Mutations in a minibinder against the Gcv operon activator

The target is the Gcv operon activator from Alphaproteobacteria, or possibly one domain of it.

Target sequence: MIKRRDLPLYALRSFEAAARLQSLTAAAEELGVTYSAISHQIRKLEQLVALDLFDRRHKPLMLTARGEALFASVRDSFDQLAQATEGLERAEPGGELTISSVPGLGTNWLIPELGEFIRTFRSVDIHITTHFWHREAQNTDADLSIVYGSAEHPGKKVTRLGQSQFFPVCSPRIVDALAKPKTLAGMVLLHDHTEETWSRWLLEAGFDSIQRHQNMYFDNANMSLEAARRGLGVAMGDRVTVKSDLAEGRLIRLFDKSVPAIHPYYIVTKAEDKALPVARALEAWLIDRFSD

Starting binder, 78 residues: GDEDELSPSDYNSIIRQYIEHHIRILRRRGRPGDRRRIRRLRRVLRRAARSFAAASSSDEASRYARSYIREVKRVVRQ

Backbone model:
Amino acid sequence: MIKRRDLPLYALRSFEAAARLQSLTAAAEELGVTYSAISHQIRKLEQLVALDLFDRRHKPLMLTARGEALFASVRDSFDQLAQATEGLERAEPGGELTISSVPGLGTNWLIPELGEFIRTFRSVDIHITTHFWHREAQNTDADLSIVYGSAEHPGKKVTRLGQSQFFPVCSPRIVDALAKPKTLAGMVLLHDHTEETWSRWLLEAGFDSIQRHQNMYFDNANMSLEAARRGLGVAMGDRVTVKSDLAEGRLIRLFDKSVPAIHPYYIVTKAEDKALPVARALEAWLIDRFSD
Amino acid sequence: GDEDELSPSDYNSIIRQYIEHHIRILRRRGRPGDRRRIRRLRRVLRRAARSFAAASSSDEASRYARSYIREVKRVVRQ
Repeated sequence: MIKRRDLPLYALRSFEAAARLQSLTAAAEELGVTYSAISHQIRKLEQLVALDLFDRRHKPLMLTARGEALFASVRDSFDQLAQATEGLERAEPGGELTISSVPGLGTNWLIPELGEFIRTFRSVDIHITTHFWHREAQNTDADLSIVYGSAEHPGKKVTRLGQSQFFPVCSPRIVDALAKPKTLAGMVLLHDHTEETWSRWLLEAGFDSIQRHQNMYFDNANMSLEAARRGLGVAMGDRVTVKSDLAEGRLIRLFDKSVPAIHPYYIVTKAEDKALPVARALEAWLIDRFSD
Repeated sequence: GDEDELSPSDYNSIIRQYIEHHIRILRRRGRPGDRRRIRRLRRVLRRAARSFAAASSSDEASRYARSYIREVKRVVRQ
């Protein structure tokens, strides 16, 4: 019942230490705080979950059944985090990390997500390039690549990132054209080369075909979405890449109906024994953030 | 085509987003009188939601939407 954004990390850390060491005093010493600070944090956690996690009637300090279940999960989660950061510490000063991505996801999702990651790993120079899945072979020689369409990348570790949903978006600047019945009539449709998403959406929604509209075609989603922000027409946005635009009101979503992308995105890294630890940490980071 | 109609729910979502967009602009701008304009836009937002909830057809919702767009433009005065 605790939402991810509301996880009480310090209380959970205090609980983990006290449970593992079977002593509030030992946990306080390990964490470099007072006994009353640890005790306060554990009470805070117990109040938040509305359950006793320790049975304080016993010496040594013992967990309740619910406390044992929570401890196993919290311990494993902190071990995973510690291991992830250990891998990042092994990156050498002046070391390099190369990243390649399809342009739309690279510009609108990857780069914003890298901001926090980069602040953690200051010792690594990062080189980011883009590749066009429809015009050239996708670059998978980078330390980490985000690719579209195919899971077949011989000699590489391939992890499915996810599958997107597309829906029409436009600038609020042109909303008065939408106030008429049949609002897509007379609108310019803004296309990228993503697998006929406009044709598929129009068919499934029961609307007239592309041929009944003025159309503009762009090399990638970066351009089609910028045209939409500028009020040139209606583009197909996907939930991940337009999230900030919708939240900030630069674009609005016209319909609840969406169509799925035909293929998923994948993260491609070097084989297990050749991948940089920092590339693995980035992979784990991106998988977690894409799901959100 | 003739089947390309927005539902009252679609219009509600679009007009809500449109009004919120203008509220964000006024907050960033911060001119004298903009707090009053924001209050007026919030009232329009509530009225629009009720209108679209009561709308029985796309044609009726379209007429509401045009009326609310005009009202928002008047409140913003540019």

All structures and mutation effects described here come from computer predictions, not from measurements.

1. If R66M, in the binder's third helix, were adopted, would it be worth keeping for binding? Prediction: No, binding declines. R66 lies against the target's A179 and hydrogen-bonds to its backbone, whereas the M66 variant cannot be placed reliably on the target. Methionine keeps a long side chain but cannot donate that bond, which may explain the decline. The starting design remains the baseline.

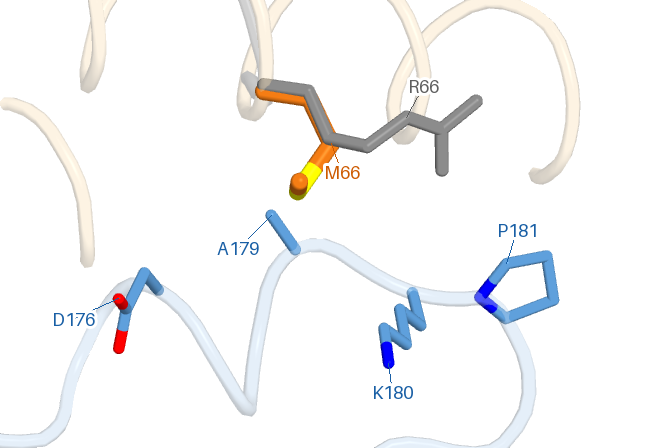
R66M overlaid on the baseline pose near D176, A179, K180 and P181, with the old side chain gray, the new one orange and target residues blue. The close-ups each come from a single predicted structure, whose polar contacts are dashed; a bond that most other predictions lack is treated as absent in the text.

2. Would A65V, also in the third helix, help or hurt the interaction? Prediction: Hurt. A65 only grazes the target's A179, and with valine the binding arrangement becomes uncertain. Valine branches close to the backbone, so it may crowd its surroundings or sit poorly in the helix. The baseline keeps alanine.

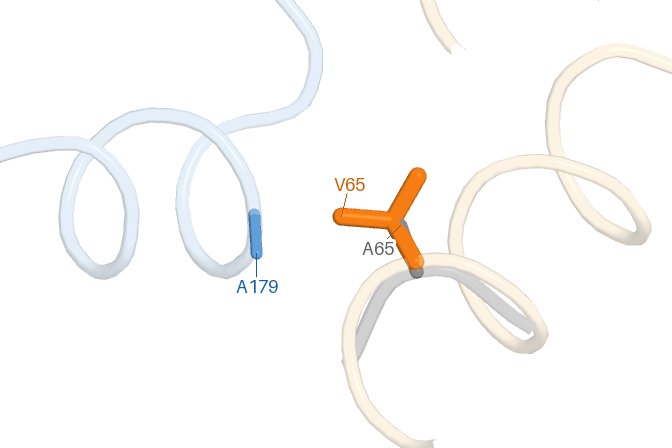
A65V beside the target's A179.

3. What happens to binding when the third helix carries I69A? Prediction: Binding probably deteriorates sharply. I69 rests against the target's V175 and D176, while the alanine variant has no dependable modelled position. Cutting the side chain back to a methyl group likely removes useful nonpolar contact. I69 stays.

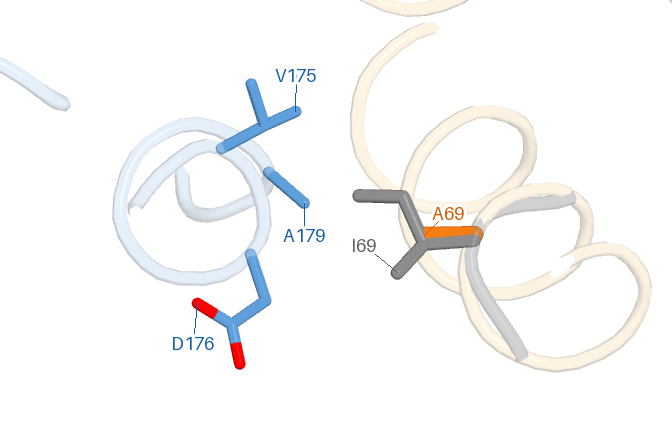
I69A overlaid on the baseline pose, with the target's V175, D176 and A179.

4. Does Q17I, in the binder's first helix, give a stronger binder, a weaker binder or no change? Prediction: A much weaker binder. Q17 both leans on the target's I252 and hydrogen-bonds to the backbone of R253. With isoleucine, no trustworthy complex emerges. A nonpolar side chain might suit I252, but it cannot replace the amide's bond to the target backbone. The mutation is dropped.

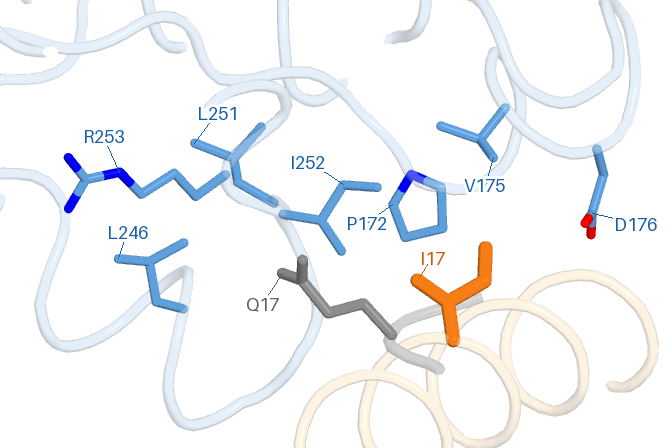
Q17I among target residues including V175, I252 and R253.

5. Would L6M, in the loop before the first helix, be worth keeping? Prediction: Yes, binding improves. L6 contacts the target's F255, and M6 reaches both F255 and T183, plausibly because methionine is longer and more flexible. Elsewhere, the binder's Y11 gains a hydrogen bond to T183 and its R24 gains one to the backbone of E248. Its E3 also moves away from the like-charged D208. This variant becomes the baseline.

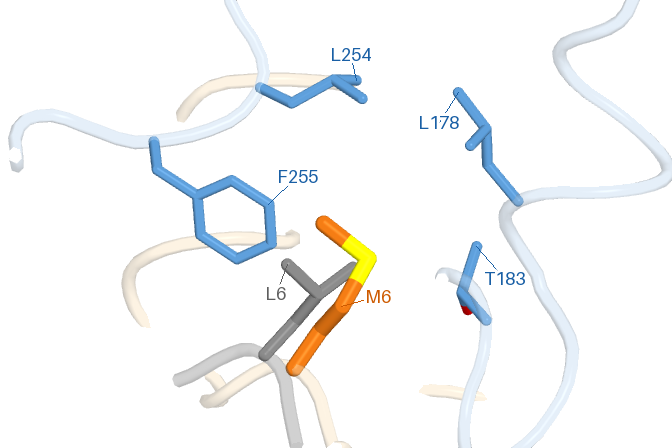
L6M with the target's L178, T183, L254 and F255.

6. Would A65F help or hurt the interaction? Prediction: Help, by a large margin. Where alanine only brushes the target's A179, phenylalanine settles against V175, L178 and A179. Its ring appears to cover a hydrophobic patch that alanine, and presumably valine, is too short to span. The binder's M6 also gains a backbone-to-backbone hydrogen bond with the target's P181, though its S62 loses a bond to A179. A65F joins L6M in the baseline.

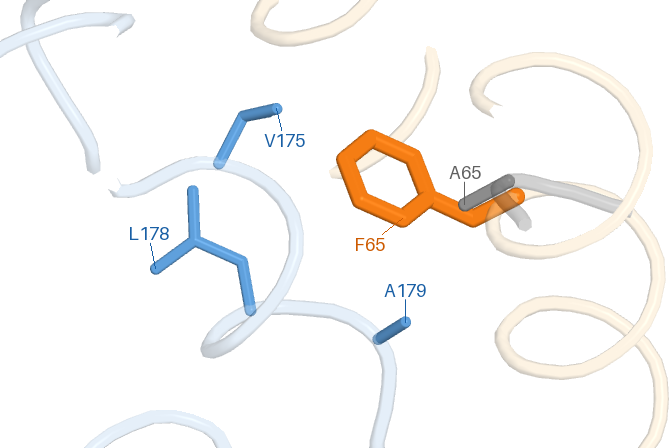
A65F with the target's V175, L178 and A179.

7. What happens to binding when the binder's first residue carries G1A? Prediction: Binding probably stays level. In the baseline, G1 scarcely meets the target's K182, and alanine makes only glancing contact with K182, G206 and D208. An extra methyl group at this loose end seems to add little, so glycine stays.

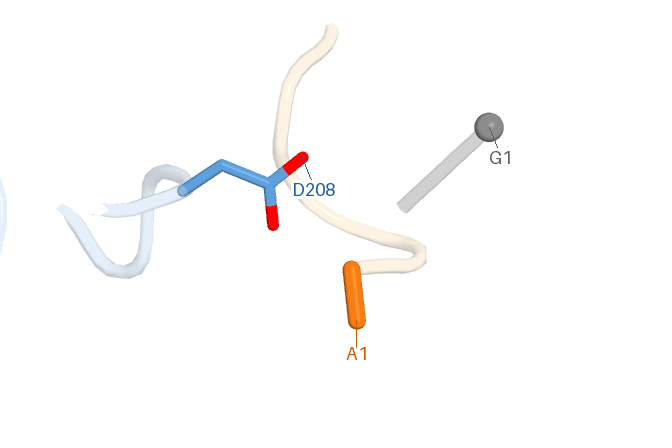
G1A near the target's D208, with the baseline binder overlaid on the variant's pose.

8. Does F65Q give a stronger binder, a weaker binder or no change? Prediction: A much weaker binder. The ring that covers the target's V175, L178 and A179 is gone, and the complex is no longer modelled with confidence. Glutamine has some reach, but its polar amide is probably a poor match for these nonpolar side chains. F65 is retained.

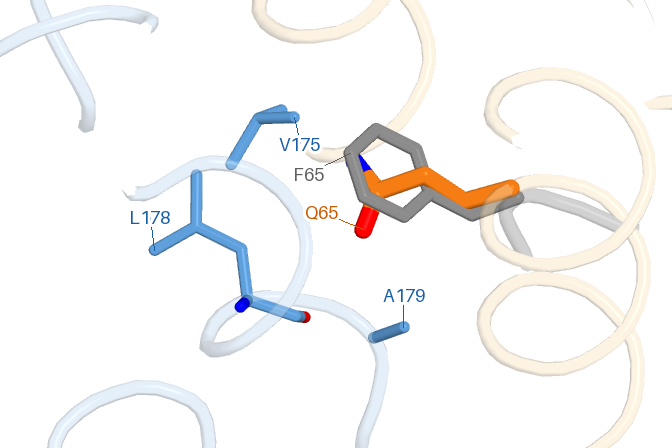
F65Q overlaid on the baseline pose, with the target's V175, L178 and A179.

9. If I69R were adopted, would it be worth keeping? Prediction: No, binding declines steeply. I69 now lies against the target's V175, and the arginine variant finds no reliable placement. Arginine could in principle pair with the target's nearby D176, but no benefit appears. Together with I69A, this suggests that the position needs nonpolar bulk. The baseline is unchanged.

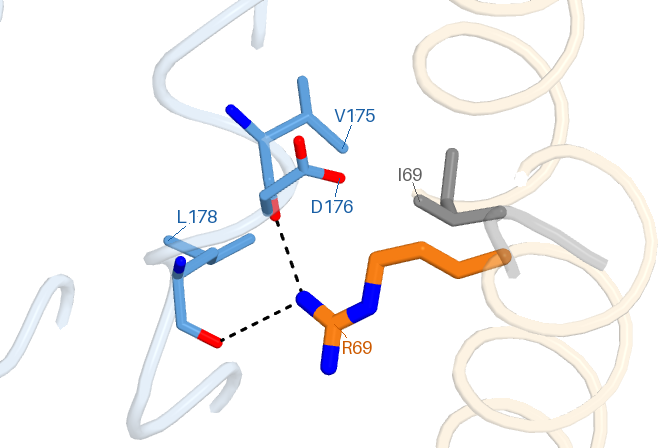
I69R with the target's V175, D176 and L178.

10. Would K73L, further along the third helix, help or hurt? Prediction: Hurt, and badly. K73 forms a salt bridge with the target's D176, while leucine leaves the binder's position in doubt. The likely cost is that the aspartate loses its oppositely charged partner. K73 stays.

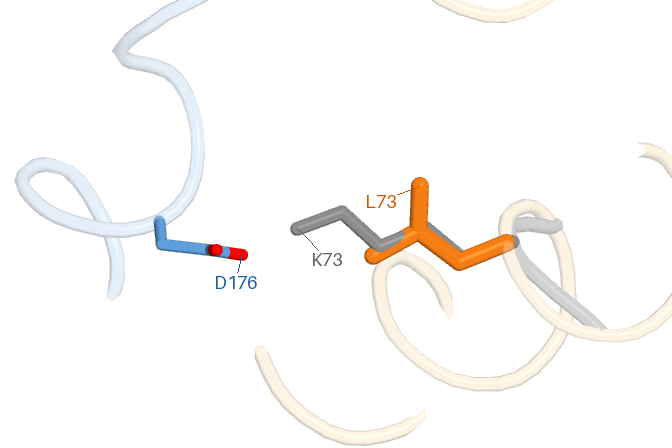
K73L overlaid on the baseline pose beside the target's D176.

11. What happens to binding when the binder carries F65S? Prediction: Binding probably deteriorates greatly. Of the ring's contacts with the target's V175, L178 and A179, serine keeps only a faint touch on A179. The binder's M6 and Y11 also lose their hydrogen bonds to the backbones of P181 and L178, respectively. Small and polar, serine appears to leave the patch uncovered. The baseline keeps F65.

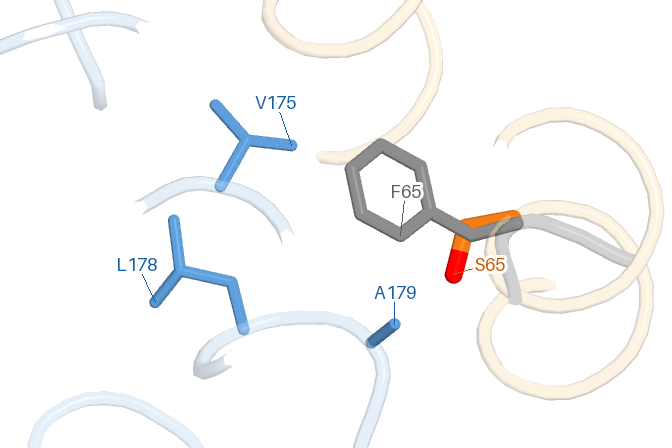
F65S with the target's V175, L178 and A179.

12. Does D10W, in the first helix, give a stronger binder, a weaker binder or no change? Prediction: A much weaker binder. D10 rests on the target's F255. Tryptophan keeps that contact, adds L178 and T183, and hydrogen-bonds to the backbone of L254, so its own contacts do not explain the result. The bulky ring may disturb the binder's opening loop, where D4 loses its contact with the target's F207 and its bond to the backbone of D208. D10 is retained.

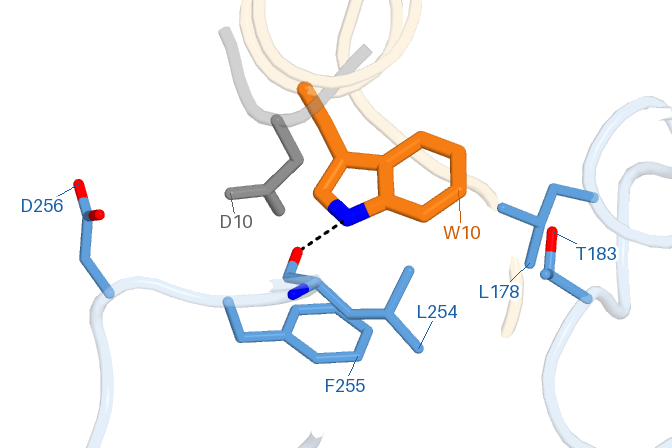
D10W with the target's L178, T183, L254, F255 and D256.

13. Would H21Y, in the first helix, be worth keeping? Prediction: Yes, binding improves. H21 lies against the target's P172 and hydrogen-bonds to the backbone of G249, whereas tyrosine keeps only the proline contact. Aromatic rings often stack well on proline, but the gain may also come from shifts elsewhere. The binder's M6, I14 and D59 newly meet the target's L178, V175 and K180, respectively, although M6 loses its backbone bond to P181. H21Y enters the baseline.

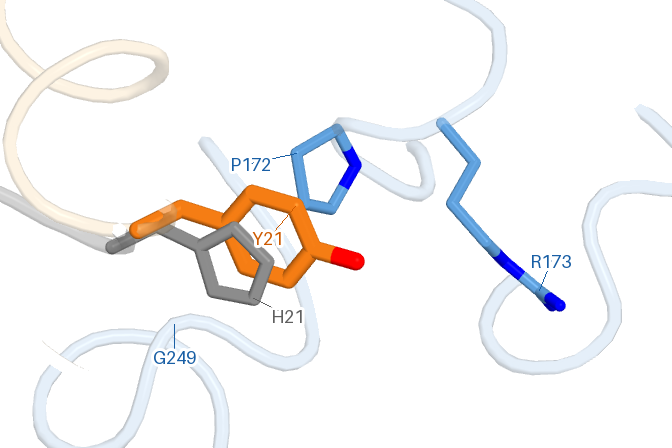
H21Y with the target's P172, R173 and G249.

14. Would Y11F, also in the first helix, help or hurt? Prediction: Hurt. Y11 hydrogen-bonds to the backbone of the target's L178. Phenylalanine lacks the hydroxyl and only skims L178, K180 and T183. The binder's D4 gains a salt bridge with the target's K182, but the M6 contact with L178 and the I14 contact with V175 disappear. The hydroxyl probably helps hold this region in place, and Y11 stays.

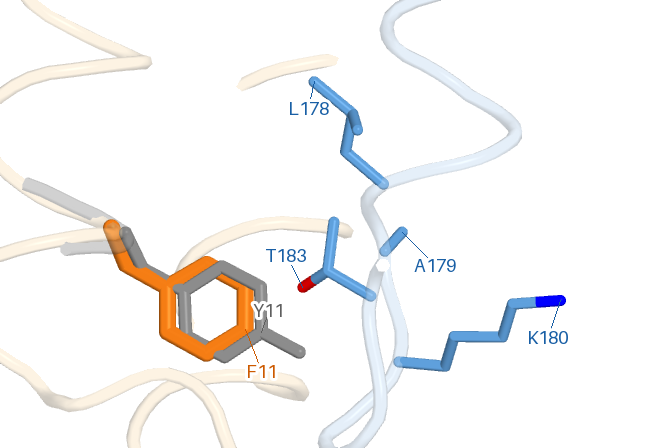
Y11F with the target's L178, A179, K180 and T183.

The best design carries L6M, H21Y and A65F. It is predicted to bind far better than the starting design, with a confidently modelled interface.

Final binder: GDEDEMSPSDYNSIIRQYIEYHIRILRRRGRPGDRRRIRRLRRVLRRAARSFAAASSSDEASRYFRSYIREVKRVVRQ

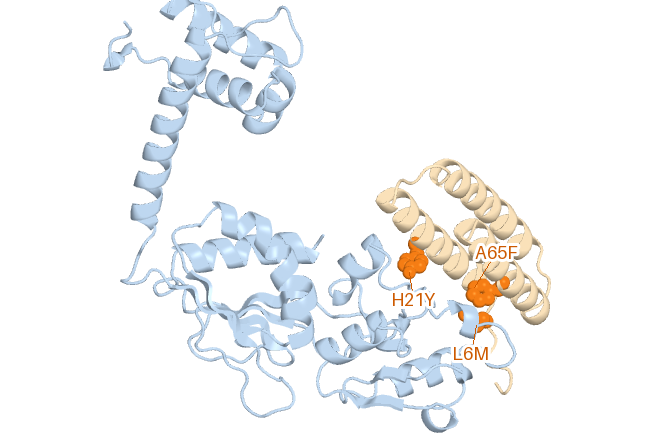
The final complex, with the target pale blue, the binder pale orange and the side chains that differ from the start shown as orange spheres.

For this target, the predictions favor hydrophobic coverage supported by specific polar bonds. The clearest gain comes from a large nonpolar ring at binder position 65, over the target's V175, L178 and A179. Flexible methionine suits position 6, by the target's L178, T183 and F255, and tyrosine suits position 21, against P172. Isoleucine is preferred to alanine or arginine at 69, although it is not among the final model's main contacts.

The predictions also favor keeping the binder's Y11, Q17 and R66, which in the final model hydrogen-bond to the target backbone at L178, R253 and K180, respectively, and the positive charge of K73 opposite D176. They disfavor nonpolar replacements at those four positions, small or polar side chains at 65, and tryptophan at 10, despite the extra contacts it makes.